# Fitting an antibody to 3-aminobutyryl-CoA ammonia lyase

How can a binder cover a surface where charged and hydrophobic side chains lie side by side? This site on 3-aminobutyryl-CoA ammonia lyase, from Candidatus Fermentithermobacillaceae, poses that problem across a helix and neighbouring strands. All structures and binding outcomes here are computed, not measured.

Target: MDVTYGGGIVAGGTVVKWFGDLATELCIRYDGDEGLLAAYDLMEFKQPVHAGDYLEFTGRITGVGNRSRRIEMECHKVIVPDPDRGPTAAKVLPEPVLVARASGTVVAPKPKA

Starting antibody Fv: VH: QVQLVQSGSELKKPGASVKVSCKASEYNFTHYPMNWVKQAPGQGFEWMGWIKNSDGRPTYAQGFTGRFVFSLDTSVSTAYLQISSLKAEDTATYYCANEPILLMAYWGQGTTVTVSS VL: DVVMTQTPPSLPVNPGEPASISCRSSQSLYLSMSNDQLHWYLQKPGQSPQLLIYKAYNRKSGVPDRFSGSGSGTDFTLKISWVEAEDVGVYFCSQSLIPPDTFGGGTKLEIK

In silico complex, binder last:
Amino acid sequence: MDVTYGGGIVAGGTVVKWFGDLATELCIRYDGDEGLLAAYDLMEFKQPVHAGDYLEFTGRITGVGNRSRRIEMECHKVIVPDPDRGPTAAKVLPEPVLVARASGTVVAPKPKA
Amino acid sequence: QVQLVQSGSELKKPGASVKVSCKASEYNFTHYPMNWVKQAPGQGFEWMGWIKNSDGRPTYAQGFTGRFVFSLDTSVSTAYLQISSLKAEDTATYYCANEPILLMAYWGQGTTVTVSS
Amino acid sequence: DVVMTQTPPSLPVNPGEPASISCRSSQSLYLSMSNDQLHWYLQKPGQSPQLLIYKAYNRKSGVPDRFSGSGSGTDFTLKISWVEAEDVGVYFCSQSLIPPDTFGGGTKLEIK
Repeated sequence: MDVTYGGGIVAGGTVVKWFGDLATELCIRYDGDEGLLAAYDLMEFKQPVHAGDYLEFTGRITGVGNRSRRIEMECHKVIVPDPDRGPTAAKVLPEPVLVARASGTVVAPKPKA
Repeated sequence: QVQLVQSGSELKKPGASVKVSCKASEYNFTHYPMNWVKQAPGQGFEWMGWIKNSDGRPTYAQGFTGRFVFSLDTSVSTAYLQISSLKAEDTATYYCANEPILLMAYWGQGTTVTVSS
Repeated sequence: DVVMTQTPPSLPVNPGEPASISCRSSQSLYLSMSNDQLHWYLQKPGQSPQLLIYKAYNRKSGVPDRFSGSGSGTDFTLKISWVEAEDVGVYFCSQSLIPPDTFGGGTKLEIK
């Protein structure tokens, strides 16, 4: 369940949860193991996210160490409601709008010899 | 819209060094990493790695961890690729690429480095 | 490293006809929150690459709707519903799921 604040704004903690899910999946696909998310170096909320916004997530592993994976992630708003045209109307933005980004480190399993 | 303008092509001898620049037109929107990509003549692309704007920390792909150095000067919205001890196999076109969704959506025009004795 | 295999390496096409380019990856590129991490680029003669399709299906702003992406997992296709003279160049697929990023060998599209 997503938490919203006044004005229909999606809580930042919800976006952080989605970044955590994304980071975990990236590590499963790379290592075959969830790893353990150890830290975020960066967590930025650039724009509010409102109920009804459609979001696009992008993430990648940007550094591979012996026991570590560095991960960069972004969340963009790509579709917004258009209530002036109707209650279910929406419009595709001409360009994605960055709403949040994160940099994190996952502790990876021991490498095989 | 982001534009990446690279420095001019260079003719070098083996053992020399080269420094390729890549200037971004809207640098304050480029909190994203700057990627570097190599395209040898008649060949495909090799991702060389990237440099993270927020801390200047480079990540190099395997095979590019020695003679290759990425750097960034945020005061002039410019990224640099320096290649030392040039070898004939370094002959290629080098591209910078930047991007708001962690993809290489915007590419510079390329800088051809030719290493010839 | 993820191997990206493109076919065909050369694709001569009459103007107005459809074209189809295949890209196969050595492992799945699926990412459940973000579509498949497969991207298509066009390098026109004498130019740098331009992004056409990202995350398998999404057209970059300004790309004509005659370009479309399909496929999932390990098998992907770029389709051009009708080829125009401006479409000539070398098409590349790439993946960004498993470092390092890797590219297909390219498909040179030519007008017959």

H: and L: mark the binder's heavy and light chains, each numbered sequentially, and unprefixed residues are the target's. Each mutant is built on and compared with the parent, the best design so far.

## Mutant 1

Problem: Do L to I at position H:102 and D to N at L:101 improve binding?

Solution: No, predicted binding is worse. In CDR-H3, H:L102 lies against a strand patch formed by T58, G59, R60, E72, M73 and E74. Isoleucine, branching nearer the backbone, reaches only T58. The L:101 salt bridge to R60 also becomes a hydrogen bond. Either loss could matter, and the parent stays.

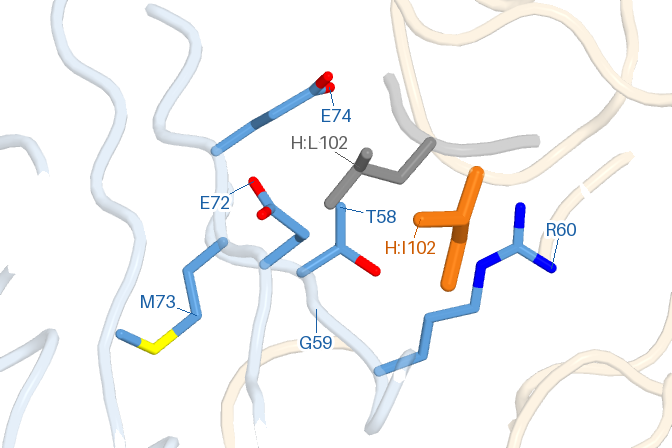
L to I at H:102 beside T58–R60 and E72–E74, with the old side chain gray, the new orange and target residues blue. Each close-up shows one of several predicted models, with close polar atoms joined by dashes; a bond that most other predictions lack is treated as absent in the text.

## Mutant 2

Problem: With P to Y at H:33, P to L at H:100 and I to M at H:101, how would the binder fare?

Solution: Likely better than the parent. H:Y33 packs against and hydrogen-bonds to E72, where proline had no steady contact. Flexible H:M101 reaches E56, H76 and P96, whereas isoleucine only grazed the target. H:L100 makes no lasting contact. The added coverage plausibly helps, and all three mutations carry forward.

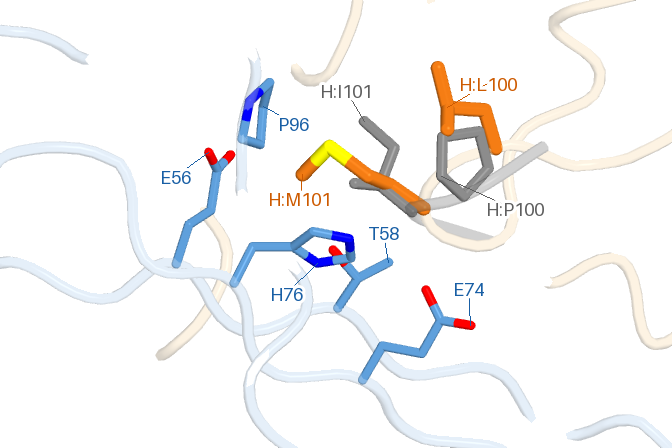
I to M at H:101 and P to L at H:100, near E56, H76 and P96.

## Mutant 3

Problem: Is binding unaffected by L to F at H:102, Y to F at L:30 and L to I at L:31?

Solution: No, it is predicted to drop. H:F102 covers the same patch but loses leucine's backbone hydrogen bond to R60, and L:K55 loses one to F57. The two CDR-L1 residues keep their helix contacts. No single cause stands out, and the parent stays.

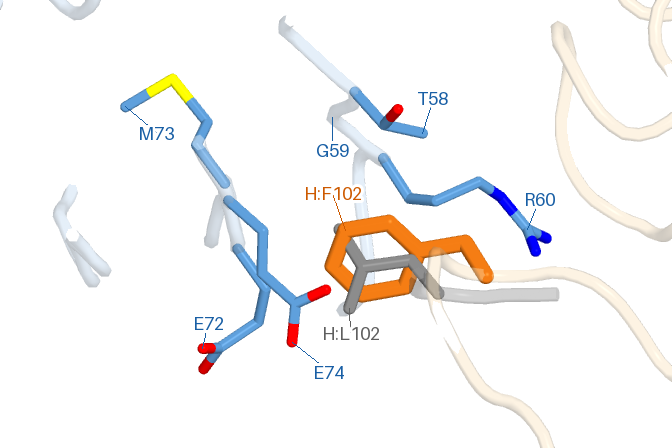
L to F at H:102, with T58–R60 and E72–E74.

## Mutant 4

Problem: Do L to F at H:102, L to I at L:31 and P to V at L:99 improve binding?

Solution: Yes, in the prediction. H:F102 keeps the patch covered, while L:I31 trades L22 for R29. In CDR-L3, L:99 moves from Y30 and I61 to pack against T62, and both it and L:L97 gain backbone hydrogen bonds with I61. Valine has the backbone NH that proline lacks, which may allow this pairing. The advantage over mutant 3 lies in L:V99, the retained L:Y30, or both. This becomes the parent.

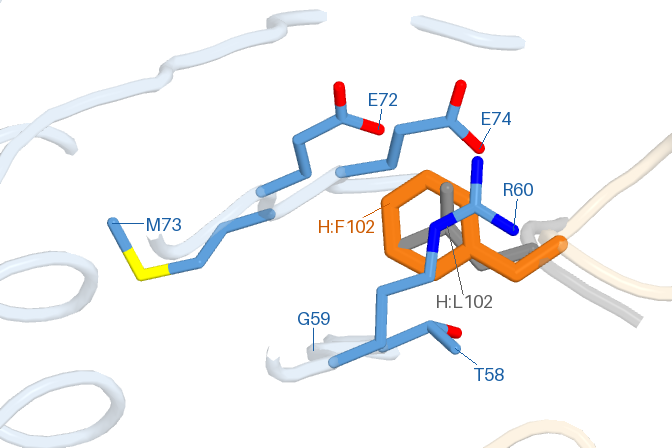
L to F at H:102, against T58–R60 and E72–E74.

## Mutant 5

Problem: How would F to Y at H:102, S to T at L:32 and L to R at L:97 fare?

Solution: Likely far worse than the parent, which stays. H:Y102 and L:R97 add hydrogen bonds to the backbones of M73 and G59, and L:T32 keeps serine's bonds to E25. Neighbouring contacts with E25, E56 and T58 disappear, however. Burying a hydroxyl or a charge may cost more than the new bonds repay.

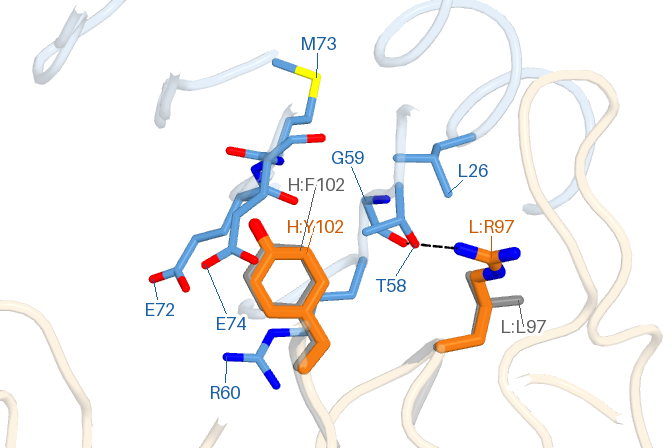
F to Y at H:102 and L to R at L:97, near L26, T58–R60 and M73.

## Mutant 6

Problem: Would F to M at H:102 and I to F at L:31 leave binding unaffected?

Solution: No, modelled binding falls. H:M102 covers the whole patch and regains the R60 backbone bond, while L:F31 swaps R29 for L22. These contacts do not explain the decline. The parent stays.

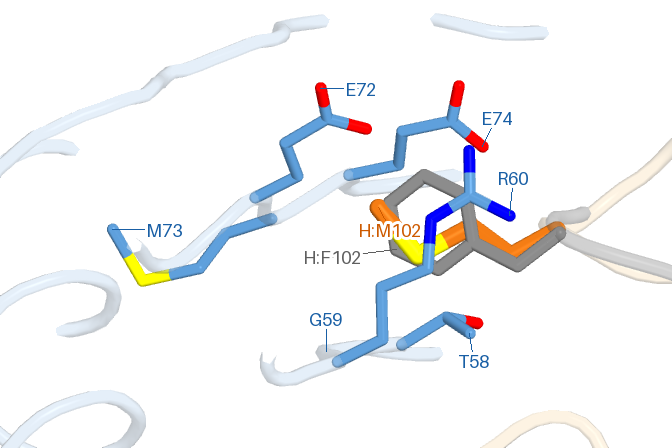
F to M at H:102, beside T58–R60 and E72–E74.

## Mutant 7

Problem: Do S to K at L:32 and N to K at L:58 improve binding?

Solution: Yes, predicted binding improves. In CDR-L2, L:K58 forms a salt bridge with E56, where asparagine had no steady partner. L:K32 loses serine's side-chain bond to E25 but keeps the backbone one, and H:Y32 gains contact with L42. Positive charge probably suits these acidic surroundings. Both lysines carry forward.

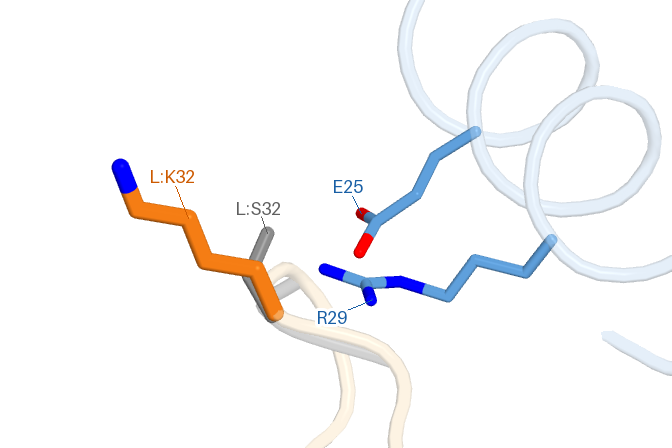
S to K at L:32, near E25 and R29.

## Mutant 8

Problem: How would the binder fare with L to I at H:100, Q to Y at L:27 and S to R at L:96?

Solution: Likely worse, so the parent stays. L:Y27 packs against Y30 and bonds to the backbones of R29 and Y30, far more than glutamine managed. H:100 goes from marginal contact to nothing steady. But L:R96 puts positive charge beside R60, which serine only brushed, and repulsion may outweigh the gains.

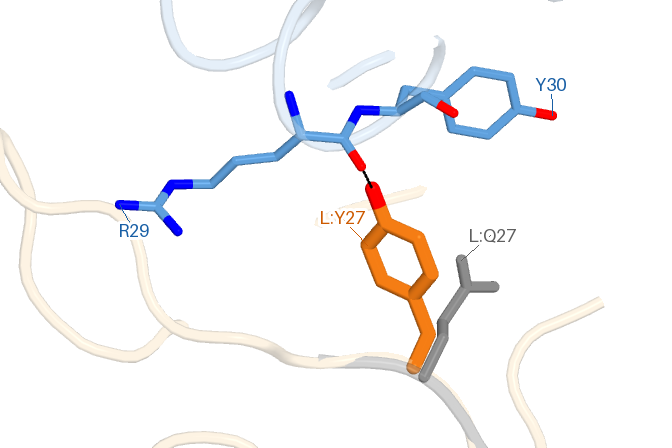
Q to Y at L:27, beside R29 and Y30.

## Mutant 9

Problem: Is binding indifferent to F to W at H:102, Y to R at L:30 and I to V at L:98?

Solution: No, predicted binding drops sharply. The parent, which stays, uses these positions to contact the strand patch, R29 and Y30. The mutant cannot be placed reliably, so explanations are tentative: tryptophan may be too bulky, or L:R30 may repel R29.

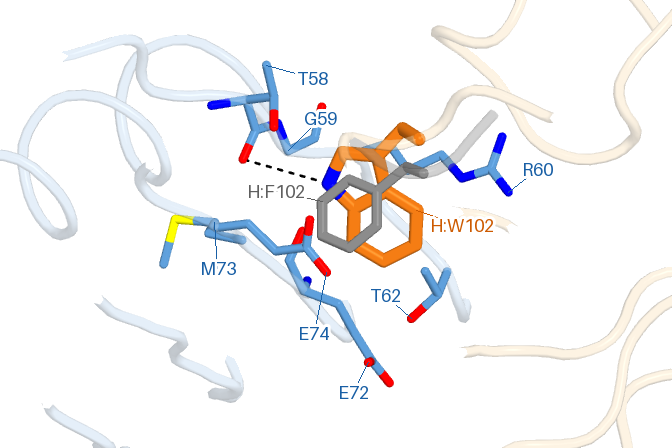
F to W at H:102, with T58–R60, T62 and E72–E74.

## Mutant 10

Problem: Do M to I at H:101, S to I at L:34 and I to D at L:98 improve binding?

Solution: No, the prediction is far worse. H:I101 keeps H76 but loses E56 and P96. L:D98 gives up hydrophobic contact with Y30 and only skims R60. These losses apparently outweigh L:I34 extending from T58 to L22 and F57. The parent stays.

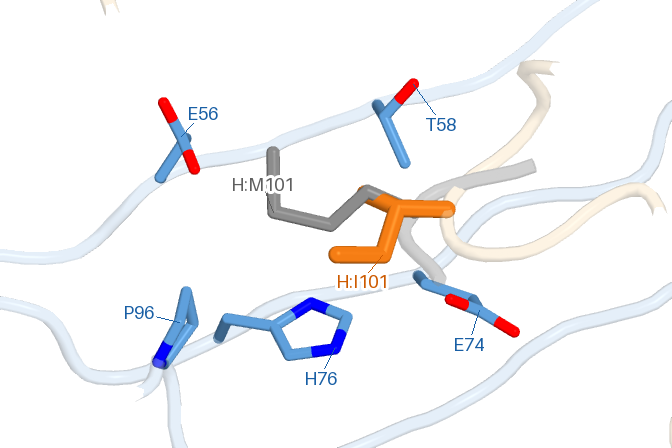
M to I at H:101, near E56, H76 and P96.

## Mutant 11

Problem: How would L to F at L:97, I to A at L:98 and V to I at L:99 fare?

Solution: Likely far worse than the parent, which stays. The backbone bonds with I61 survive and L:F97 adds contact with L26, but little L:A98 loses Y30, and L:Q37 loses its bond to G59. Losing the Y30 packing, as in mutant 10, is one plausible cause.

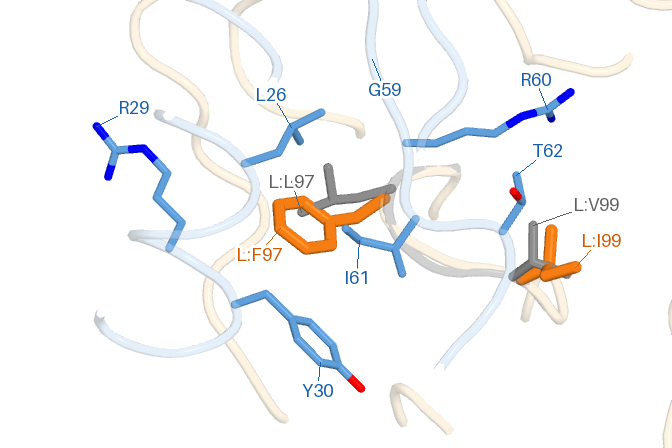
L to F at L:97 and V to I at L:99, near L26, Y30, I61 and T62.

## Mutant 12

Problem: Do F to Q at H:102 and V to I at L:99 leave binding unchanged?

Solution: No, it is expected to fall. H:Q102 hydrogen-bonds to T58, G59, R60 and E72 but stops packing against E72 and M73. L:I99 keeps valine's contacts. The polar bonds may merely replace bonds to water while sacrificing the ring's coverage. The parent stays.

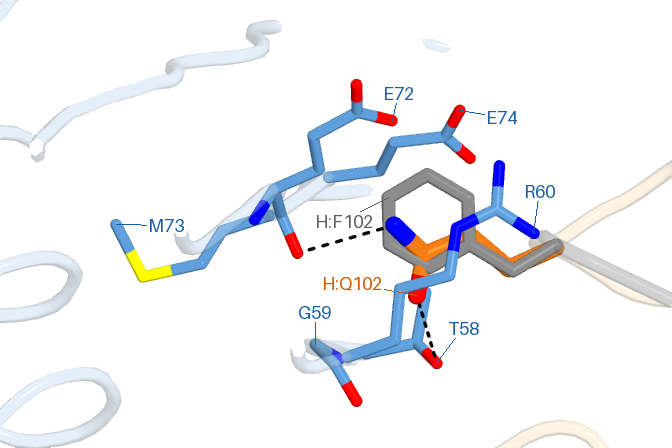
F to Q at H:102, with T58–R60 and E72–E74.

## Mutant 13

Problem: Do Y to P at H:32, E to D at H:99 and M to I at L:33 improve binding?

Solution: No, computed binding is worse. H:P32 loses L42 and barely reaches R101. The shorter H:D99 loses glutamate's salt bridge to R60. L:I33 keeps D21 and L22 but leaves W18 and F57. Each loss could contribute, and the parent stays.

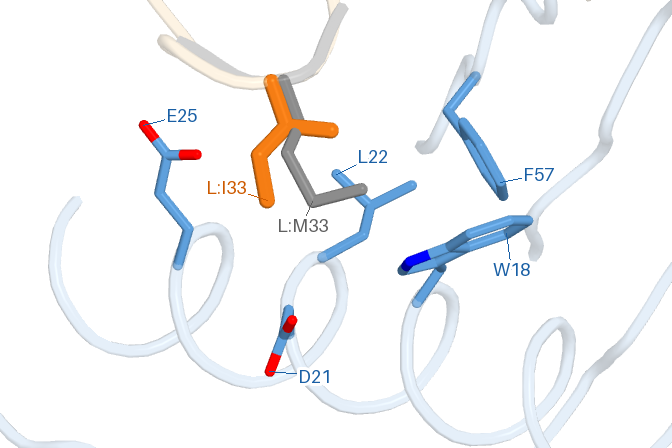
M to I at L:33, near W18, D21, L22 and F57.

## Mutant 14

Problem: How would just Y to P at H:32 and M to I at L:33 fare?

Solution: Likely on par with the parent, which stays. H:P32 keeps R101 without L42, and L:I33 trades W18 for packing against E25. Only H:99 separates this mutant from mutant 13, so aspartate accounts for that drop, probably by being too short to reach R60.

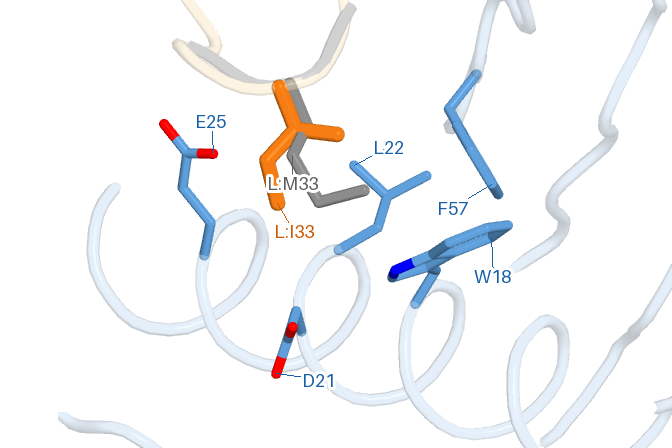
M to I at L:33, with W18, D21, L22, E25 and F57.

## What this target wants

Mutant 7 is the best design overall, predicted to bind far better than the start, with a confidently modelled interface.

Final sequence: VH: QVQLVQSGSELKKPGASVKVSCKASEYNFTHYYMNWVKQAPGQGFEWMGWIKNSDGRPTYAQGFTGRFVFSLDTSVSTAYLQISSLKAEDTATYYCANELMFLMAYWGQGTTVTVSS VL: DVVMTQTPPSLPVNPGEPASISCRSSQSLYIKMSNDQLHWYLQKPGQSPQLLIYKAYKRKSGVPDRFSGSGSGTDFTLKISWVEAEDVGVYFCSQSLIVPDTFGGGTKLEIK

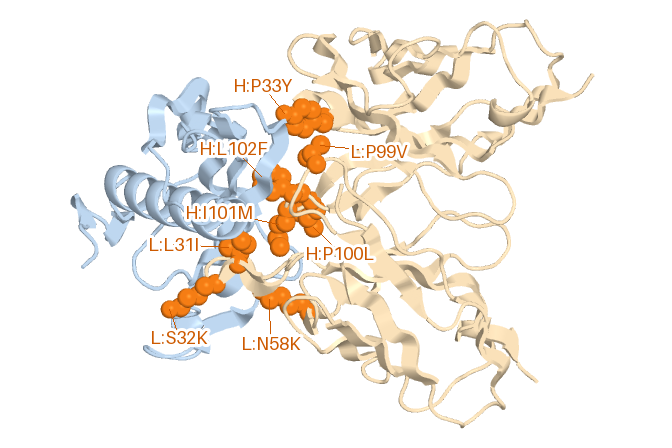
The final complex, with the target pale blue, the binder pale orange and side chains that differ from the start as orange spheres.

On the strands, the predictions favor broad hydrophobic coverage: phenylalanine at H:102, with tyrosine at H:33 against E72 and a long methionine at H:101. They favor a full-length glutamate at H:99 for R60, and lysines at L:55 and L:58 for E56.

Along the helix, the favored design packs L:Y30, L:I31 and L:M33, bonds the L:K32 backbone to E25, and sets hydrophobic L:I98 against Y30. The backbones of L:L97 and L:V99 pair with I61.

Most mutations come in groups, so the warnings are largely inferences. The predictions disfavor polar or oversized residues at H:102, small or charged ones at L:98, arginine close to R29 or R60 and, most clearly, a shortened acid at H:99.